# Mutating a minibinder against a bacterial NIPSNAP domain protein

The starting design was a 68-residue minibinder that laid its first strand alongside a strand of its target, a bacterial NIPSNAP domain-containing protein. Nothing here was measured: every structure and every effect on binding is a prediction.

Target sequence: MIYDHRTYTCRPGTIRKHLTLYGEHGFDVQRRHLGEPIVYGAVETGDVNSYVHIWCYDDAADRAARRAALAADPEWQVYLKRSAEAGYLVSQVNQLLAPVPFFTPKRG

Starting binder: DISEPLREEMIREDGKVRIKLTDEDGNEYEVTVDEDDFNSSADDGYKVIPVKDADGNEVAKFRISPFD

Folding the sequences together gives this model.
């Protein structure tokens, strides 16, 4: 089991517009391929133009397969085009995490 | 063969996209591409990023997600 922790930063003042765009066109198709995220949240204190989500995969091969299926989905490609045209995103970065033996996150 | 990196960091600045990548062996790469080239690639939901050395030789090639 691995976690993919992702941080995204939007141009100042655009995060709500971006999350609206993603919620309308991207979230359902991404969830269909990657499963329910462990966490999805916007930063409330600090860099308020950023948001975070965490996905769970069985291993690196599962991550690669699910991400490839997502990339090939025309609904996701429509979202990517809309996101590129809107230009809200300024940066994104990921970090793979291993679970620790004393904690298992709840999955809804 | 094209691989997906374990870690990617992308920053849009001054008409460029600066990209840092980490492969499965822990090797790190940095590439800068024009934003227009990055946005215009037709890659079925991926961007293909060749990494070149100082002599222009390709030393790695990655498949990454665009800004998503």
């Amino acid at each position: 089991m691995i976690y993919d922790h992702r941080t995204y930063t939007c141009r100042p003042g655009t995060i709500r517009k971006h999350l609206t765009l993603y919620g309308e066109h991207g979230f359902d198709v991404q969830r269909r391929h990657l499963g329910e995220p462990i966490v999805y949240g916007a930063v409330e204190t600090g860099d308020v133009n950023s948001y975070v989500h965490i996905w769970c995969y069985d291993d690196a091969a599962d991550r690669a397969a699910r991400r490839a299926a997502l990339a090939a989905d025309p609904e996701w490609q429509v979202y990517l085009k809309r996101s590129a045209e809107a230009g809200y995103l300024v940066s994104q970065v990921n970090q793979l995490l291993a679970p620790v033996p004393f904690f298992t996150p709840k999955r809804g | 063969d094209i691989s997906e990196p374990l870690r990617e960091e992308m920053i849009r600045e001054d008409g460029k996209v600066r990209i840092k990548l980490t492969d499965e062996d822990g090797n790190e790469y940095e590439v800068t591409v024009d934003e227009d080239d990055f946005n215009s690639s037709a890659d079925d939901g991926y961007k293909v990023i060749p990494v070149k050395d100082a002599d222009g030789n390709e030393v790695a090639k990655f498949r990454i997600s665009p800004f998503d």

Binder residues Glu8, Met10 and Arg12 paired backbone to backbone with target Asn94, Gln92 and Val90. The binder's Glu4 and Tyr46 rested against a target helix, while its C-terminal tail lay by target Tyr8, Trp76 and Leu80. Each mutant was built from and compared with the best design so far, called the reference. All mutations were in the binder.

## The paired strand and the loop before it

The first mutant was Leu6→Val/Met10→Gln. Leu6 had touched target Leu96 and made a backbone hydrogen bond to target Asn94, while Met10 lay against target Gln92. Were the binder to take on both, the predicted result would be improved binding, so this became the reference. Both new residues kept the old contacts, and binder Asp68 gained salt bridges to target Arg6 and Arg67. Those may have helped, but neither mutation could be credited alone.

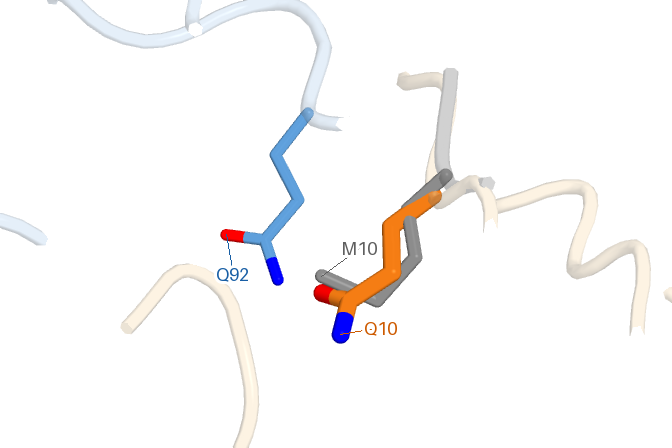
Met10→Gln beside target Gln92, with the old side chain gray, the new one orange and target residues blue. Dashes in these pictures mark polar contacts in a single prediction; the description keeps to bonds found in a majority of the models.

Arg7→Tyr replaced a strand residue that only grazed target Val93 and Asn94. It was expected to weaken the complex. The ring settled on target Val93, but binder Glu8 and Asp68 lost salt bridges to target Arg6 and Arg67, respectively, perhaps outweighing the added packing.

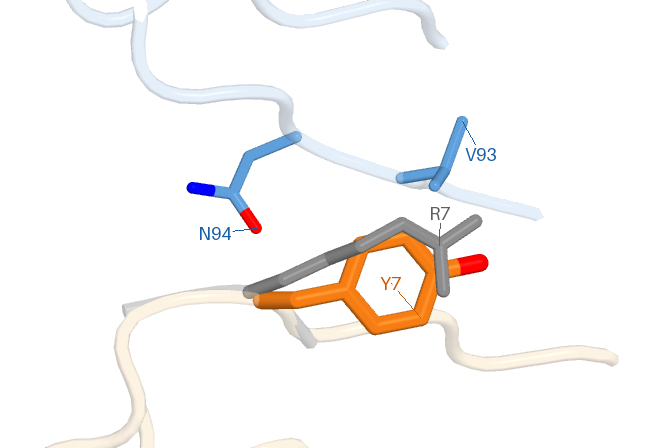
Arg7→Tyr with target Val93 and Asn94.

Glu4→Leu/Arg7→Pro changed that same arginine and the loop glutamate that formed a salt bridge with target Arg67. For this variant, modelled binding deteriorated sharply. No reliable placement emerged. Proline lacks a backbone NH and fits strands poorly, but the lost charge could also have mattered.

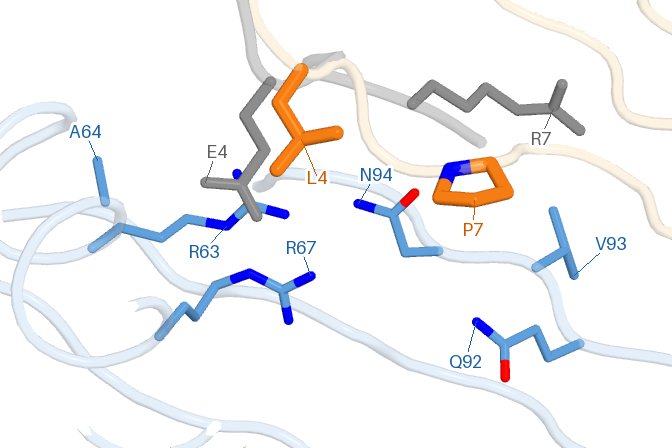
Glu4→Leu/Arg7→Pro laid onto the reference pose, near target Arg67, Val93 and Asn94.

Gln10→Thr/Arg12→Leu altered the residues paired with target Gln92 and Val90; Arg12 also hydrogen-bonded to the backbone of target Leu89. Computed affinity turned out far lower. Leu12 found no lasting contact, Thr10 lay on target Ser91, and binder Arg7 replaced Glu8 opposite target Asn94, suggesting that the strand had slipped out of register.

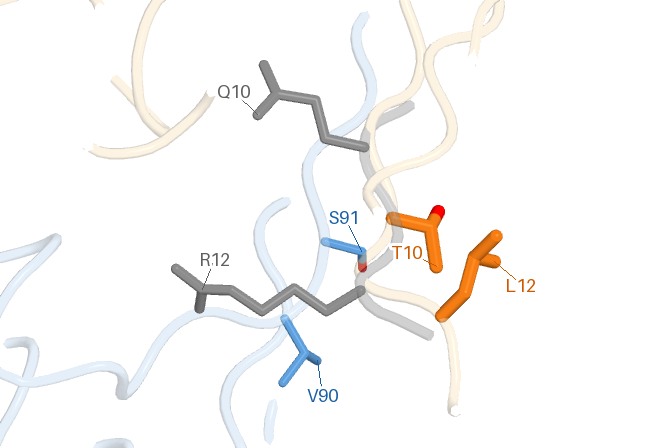
Gln10→Thr/Arg12→Leu near target Val90 and Ser91, with the old binder laid onto the new pose.

Glu4→Leu alone removed the carboxylate facing target Arg67. With it introduced, the prediction was much looser binding. Leucine did not settle on the target, and binder Tyr46 left target Ala68. A hydrophobic side chain of similar size apparently could not substitute for the charge pair.

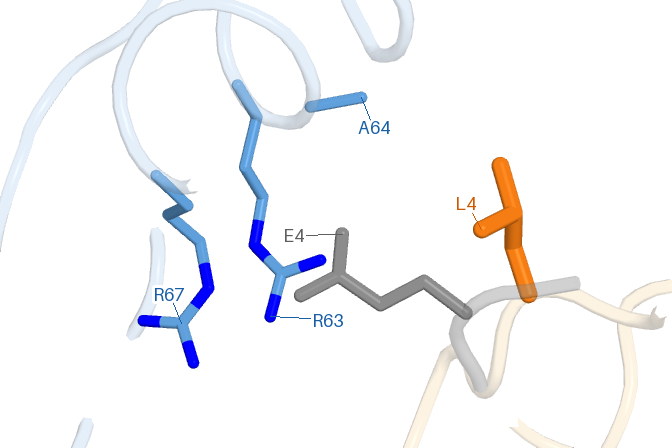
Glu4→Leu with target Arg63, Ala64 and Arg67.

## The helix, the tail and the strands

Asp44→Thr neutralized a helix residue that brushed target Ala71, Ala72 and Gln77. Were the binder to adopt it, predicted binding would stay about the same, and the reference was kept. Thr44 made a backbone hydrogen bond to target Gln77 and binder Glu4 reached target Arg63, but binder Tyr46 left target Ala68 and Ala71. Gains and losses plausibly cancelled.

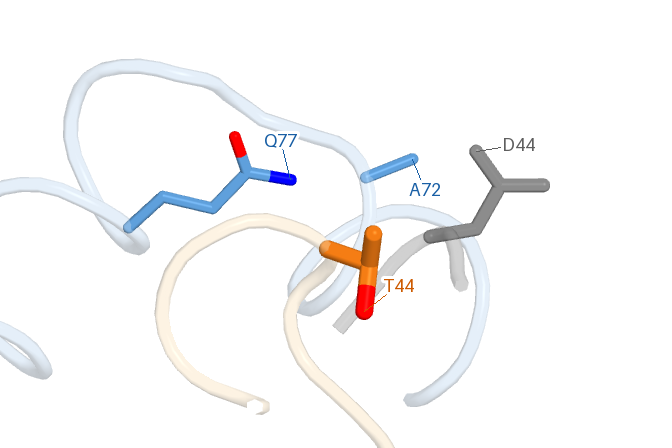
Asp44→Thr with target Ala72 and Gln77.

Phe67→Ser replaced the tail's ring, which rested on target Leu89 and Ser91. This was expected to weaken the complex. Serine only skimmed its surroundings, and binder Asp68 lost its backbone hydrogen bond to target Gln92. A small polar group probably left this largely hydrophobic patch underfilled.

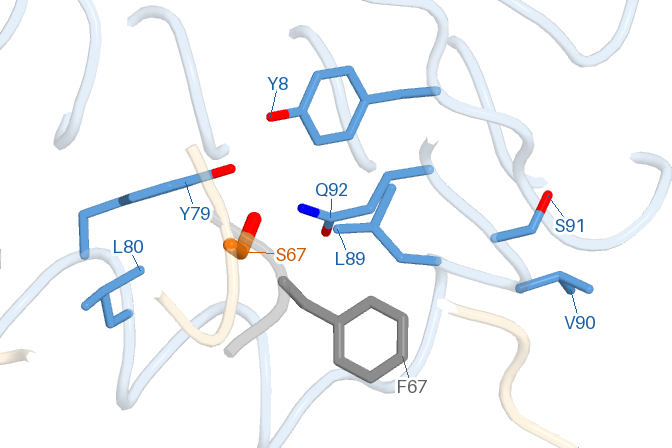
Phe67→Ser among target Tyr79, Leu80, Leu89 and Ser91.

Arg12→Trp changed the strand residue that contacted target Leu89 and Val90. For this variant, computed binding deteriorated greatly. Tryptophan preserved the pairing and packing with target Val90 but lost the hydrogen bond to target Leu89. Arginine's long, flexible hydrogen-bond donor seemed to suit that backbone better.

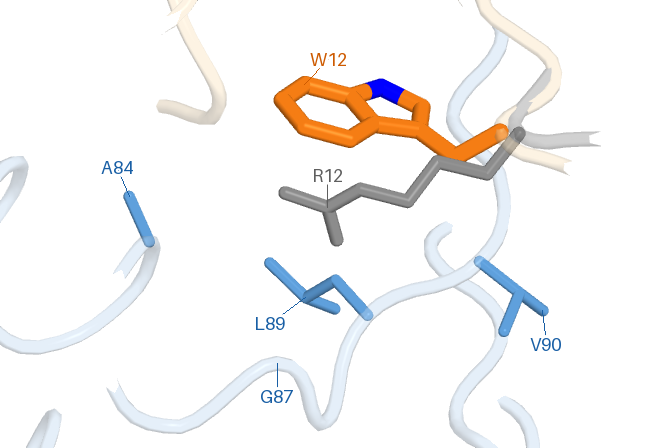
Arg12→Trp with target Ala84, Gly87, Leu89 and Val90.

Glu9→Pro/Asp44→Glu replaced a strand residue lying on target Val93 and lengthened the acid near target Gln77. Predicted affinity came out far lower. The complex could not be modelled with confidence. Proline in the middle of the paired strand was the likelier cause, though it was never tested separately.

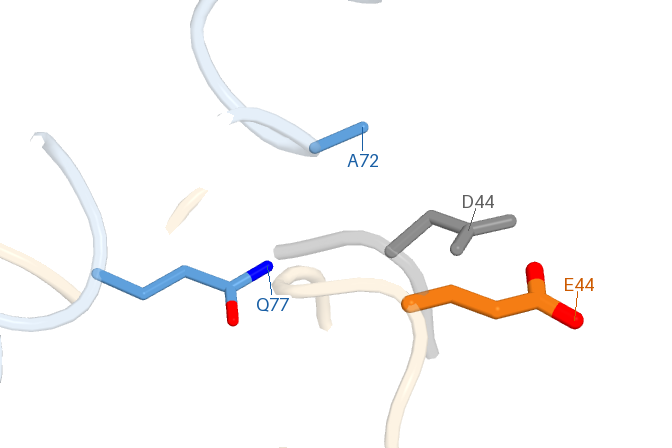
Asp44→Glu laid onto the reference pose, with target Ala72 and Gln77.

Arg7→Ile put a branched side chain where arginine had lightly touched target Val93 and Asn94. Once it was introduced, the model showed looser binding. Ile7 gained a backbone hydrogen bond to target Asn94, while binder Val6 and Glu8 each lost one. Isoleucine generally favors strands, yet here it seemed to disturb the pairing.

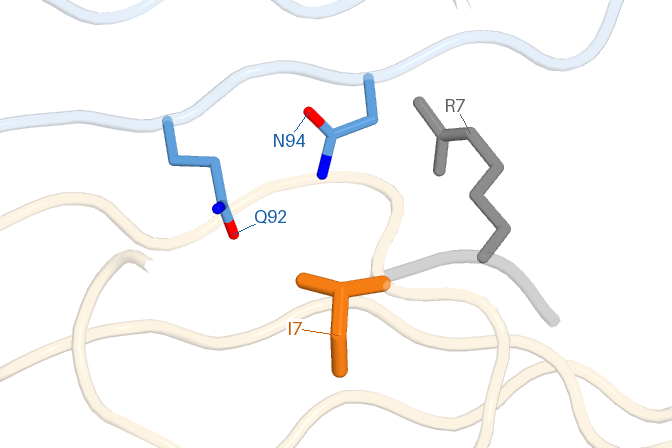
Arg7→Ile near target Gln92 and Asn94, with the old binder laid onto the new pose.

Arg63→Phe changed a residue in the binder's fifth strand that scarcely reached target Ala64 and Ala68. Were the binder to carry it, a large loss of binding would be expected. The ring found no steady partner, and binder Glu8 and Asp68 each lost a salt bridge. The arginine may have helped organize these acids, but its direct contacts did not explain so large an effect.

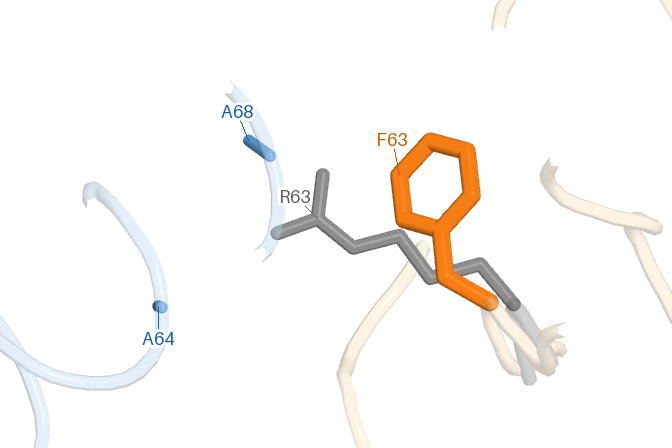
Binder Arg63→Phe with target Ala64 and Ala68.

In Gln10→Thr/Asp68→Trp, both old residues had hydrogen-bonded to target Gln92, and Asp68 also paired with target Arg6 and Arg67. The combination was expected to weaken the complex. Thr10 kept the strand pairing, and Trp68 nestled against target residues including Tyr8, His53, Trp76 and Leu80. That burial may not have repaid the lost salt bridges, although threonine's share was unknown.

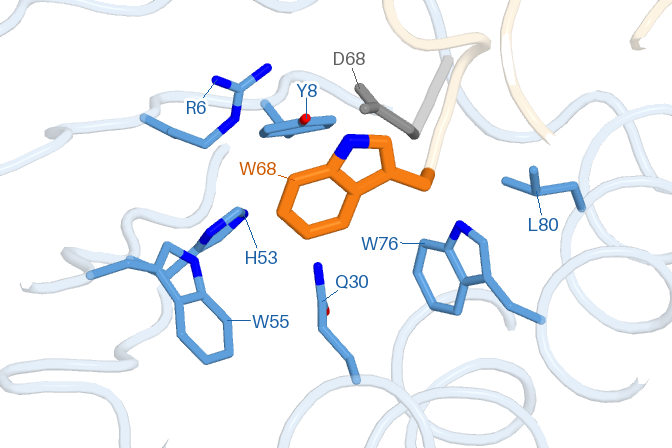
Asp68→Trp among target Arg6, Tyr8, His53, Trp76 and Leu80.

Arg7→Tyr/Gln10→Ile made the strand more hydrophobic where it had grazed target Val93 and paired with target Gln92. For this variant, predicted binding deteriorated. Tyr7 leaned on target Val93 and Ile10 kept glutamine's contacts, but binder Asp68 lost its bridge to target Arg6. Tyr7 alone had fared similarly, so isoleucine offered no evident rescue.

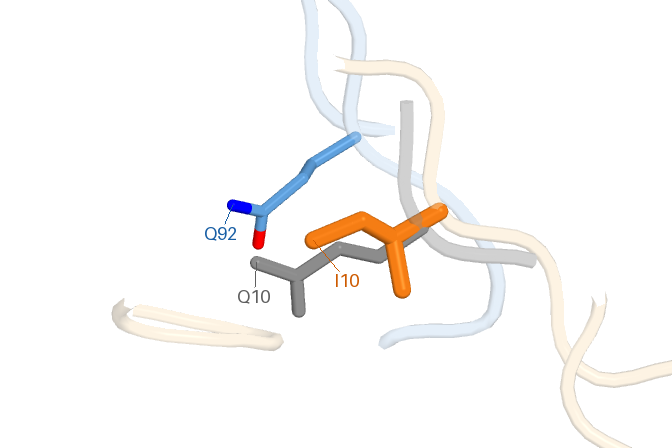
Gln10→Ile beside target Gln92.

## Facing the target's helices and strand

Glu4→Trp/Arg7→Tyr replaced both the salt-bridge partner of target Arg67 and the arginine near target Val93. Modelled affinity turned out lower. Trp4 spread across target Ala64, Arg67, Ala68 and Ala71, while binder Tyr46 lost its hold on the last two. Tryptophan may simply have traded one set of contacts for another, and Tyr7, lying on target Val93 and Asn94, could account for the decline.

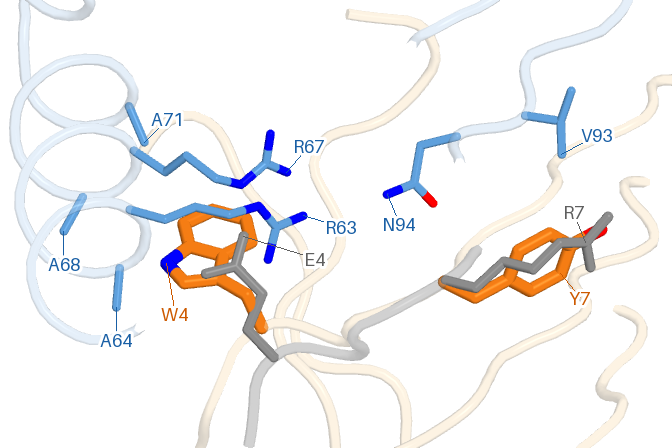
Glu4→Trp/Arg7→Tyr with target Ala64, Arg67, Ala68, Ala71, Val93 and Asn94.

Asp44→Lys reversed the charge of the helix residue loosely adjoining target Ala71, Ala72 and Gln77. With it introduced, the prediction was tighter binding, and this became the reference. Lys44 made a backbone hydrogen bond to target Gln77, binder Ala42 met target Leu80, and binder Glu4 and Pro5 engaged target Arg63, while binder Tyr46 withdrew. Threonine had produced much the same rearrangement without a benefit, so lysine's charge or length may have mattered in ways these contacts did not reveal.

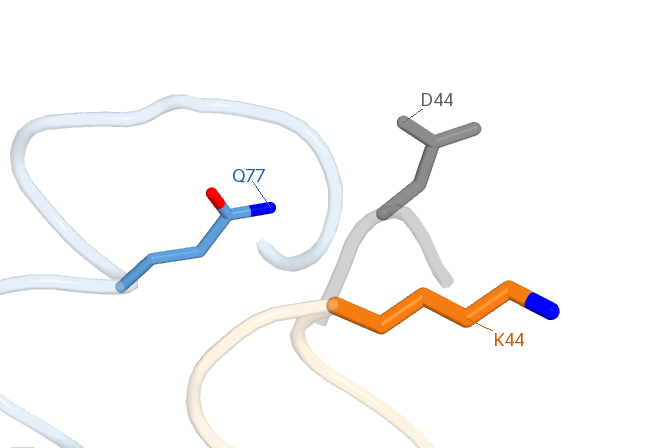
Asp44→Lys beside target Gln77, with the old binder laid onto the new pose.

Asn39→Arg enlarged a helix residue resting on target Ala84. Were the binder to take it on, the computed result would be a large loss of binding. Arginine kept that contact, while binder Asp43 stopped packing against target Lys81. Repulsion from that lysine was conceivable, but the contacts left the size of the loss unexplained.

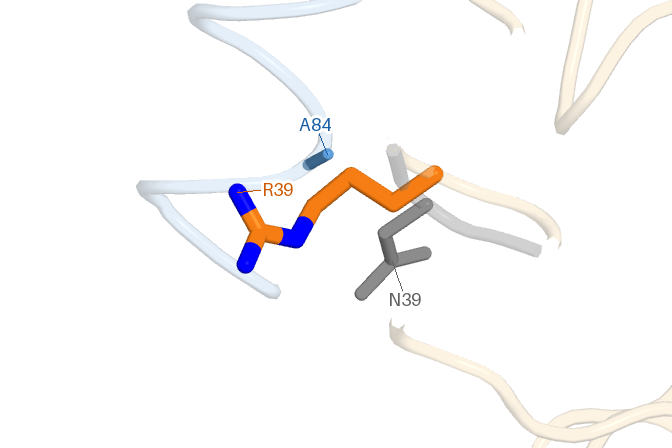
Asn39→Arg beside target Ala84.

Glu8→Trp/Lys44→Asp changed the strand residue bonded to target Gln92 and Asn94 and restored the aspartate by target Gln77. The pair was expected to weaken the complex severely. The binder shifted, with Trp8 pairing to target Gln92 instead of Asn94, and its helix lost contacts with target Leu80 and Ala84. The reversion presumably cost something, and the bulky ring may have forced a new register.

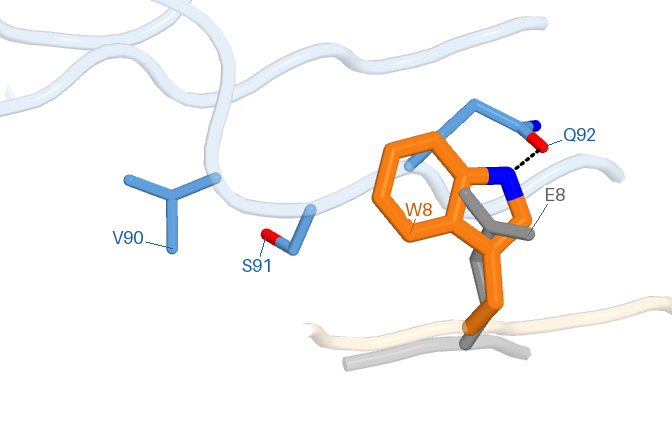
Glu8→Trp near target Val90, Ser91 and Gln92, with the old binder laid onto the new pose.

Arg7→Tyr/Ser40→Ala changed the arginine skimming target Val93 and Asn94 and a helix serine with no lasting target contact. Predicted affinity turned out essentially unchanged, so the reference stayed. Tyr7 again lay on target Val93, and Ala40 remained unengaged. Either Ala40 or the Lys44 background might have offset tyrosine's earlier cost.

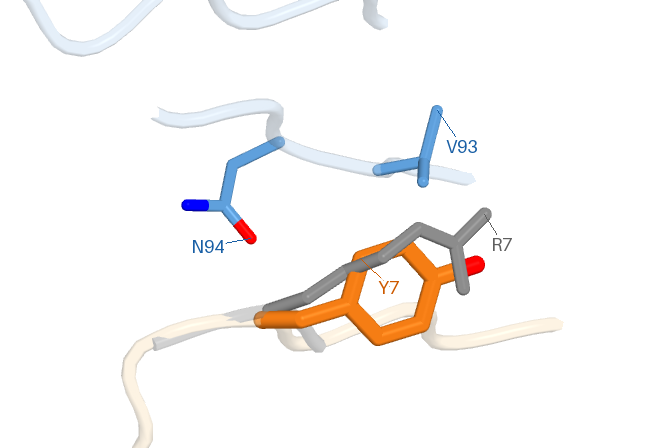
Arg7→Tyr alongside target Val93 and Asn94.

## The whole interface

The best design was Leu6→Val/Met10→Gln/Asp44→Lys, predicted to bind far better than the start and with a confidently modelled interface.

Final binder: DISEPVREEQIREDGKVRIKLTDEDGNEYEVTVDEDDFNSSADKGYKVIPVKDADGNEVAKFRISPFD

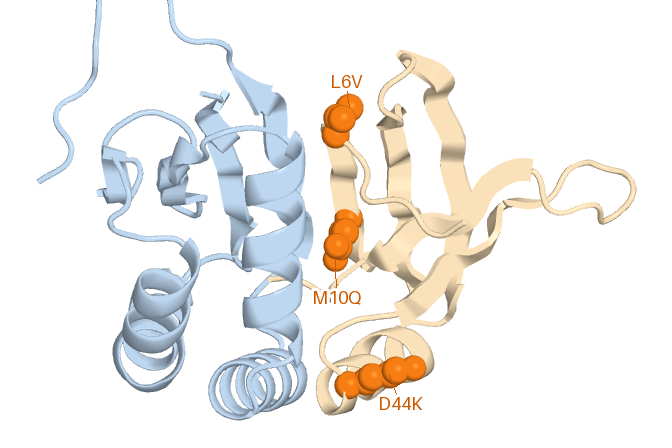
The final complex, with the target pale blue, the binder pale orange and side chains that differ from the start as orange spheres.

The predictions favored a binder strand held in register, with Glu8, Gln10 and Arg12 opposite target Asn94, Gln92 and Val90, Val6 on target Leu96, and Arg12 also bonding to the backbone of target Leu89. They favored acids at binder positions 4 and 68 to meet target Arg6, Arg63 and Arg67, an aromatic ring at 67 against target Leu89, and lysine at 44, with the binder's helix against target Gln77, Leu80 and Lys81. The binder's Asn39 and Arg63 were best left alone despite their modest contacts.

The predictions disfavored mutants with proline in the paired strand, mutants that shifted its register, and most exchanges of a charged interface residue for a hydrophobic one, even when the new side chain touched more of the target.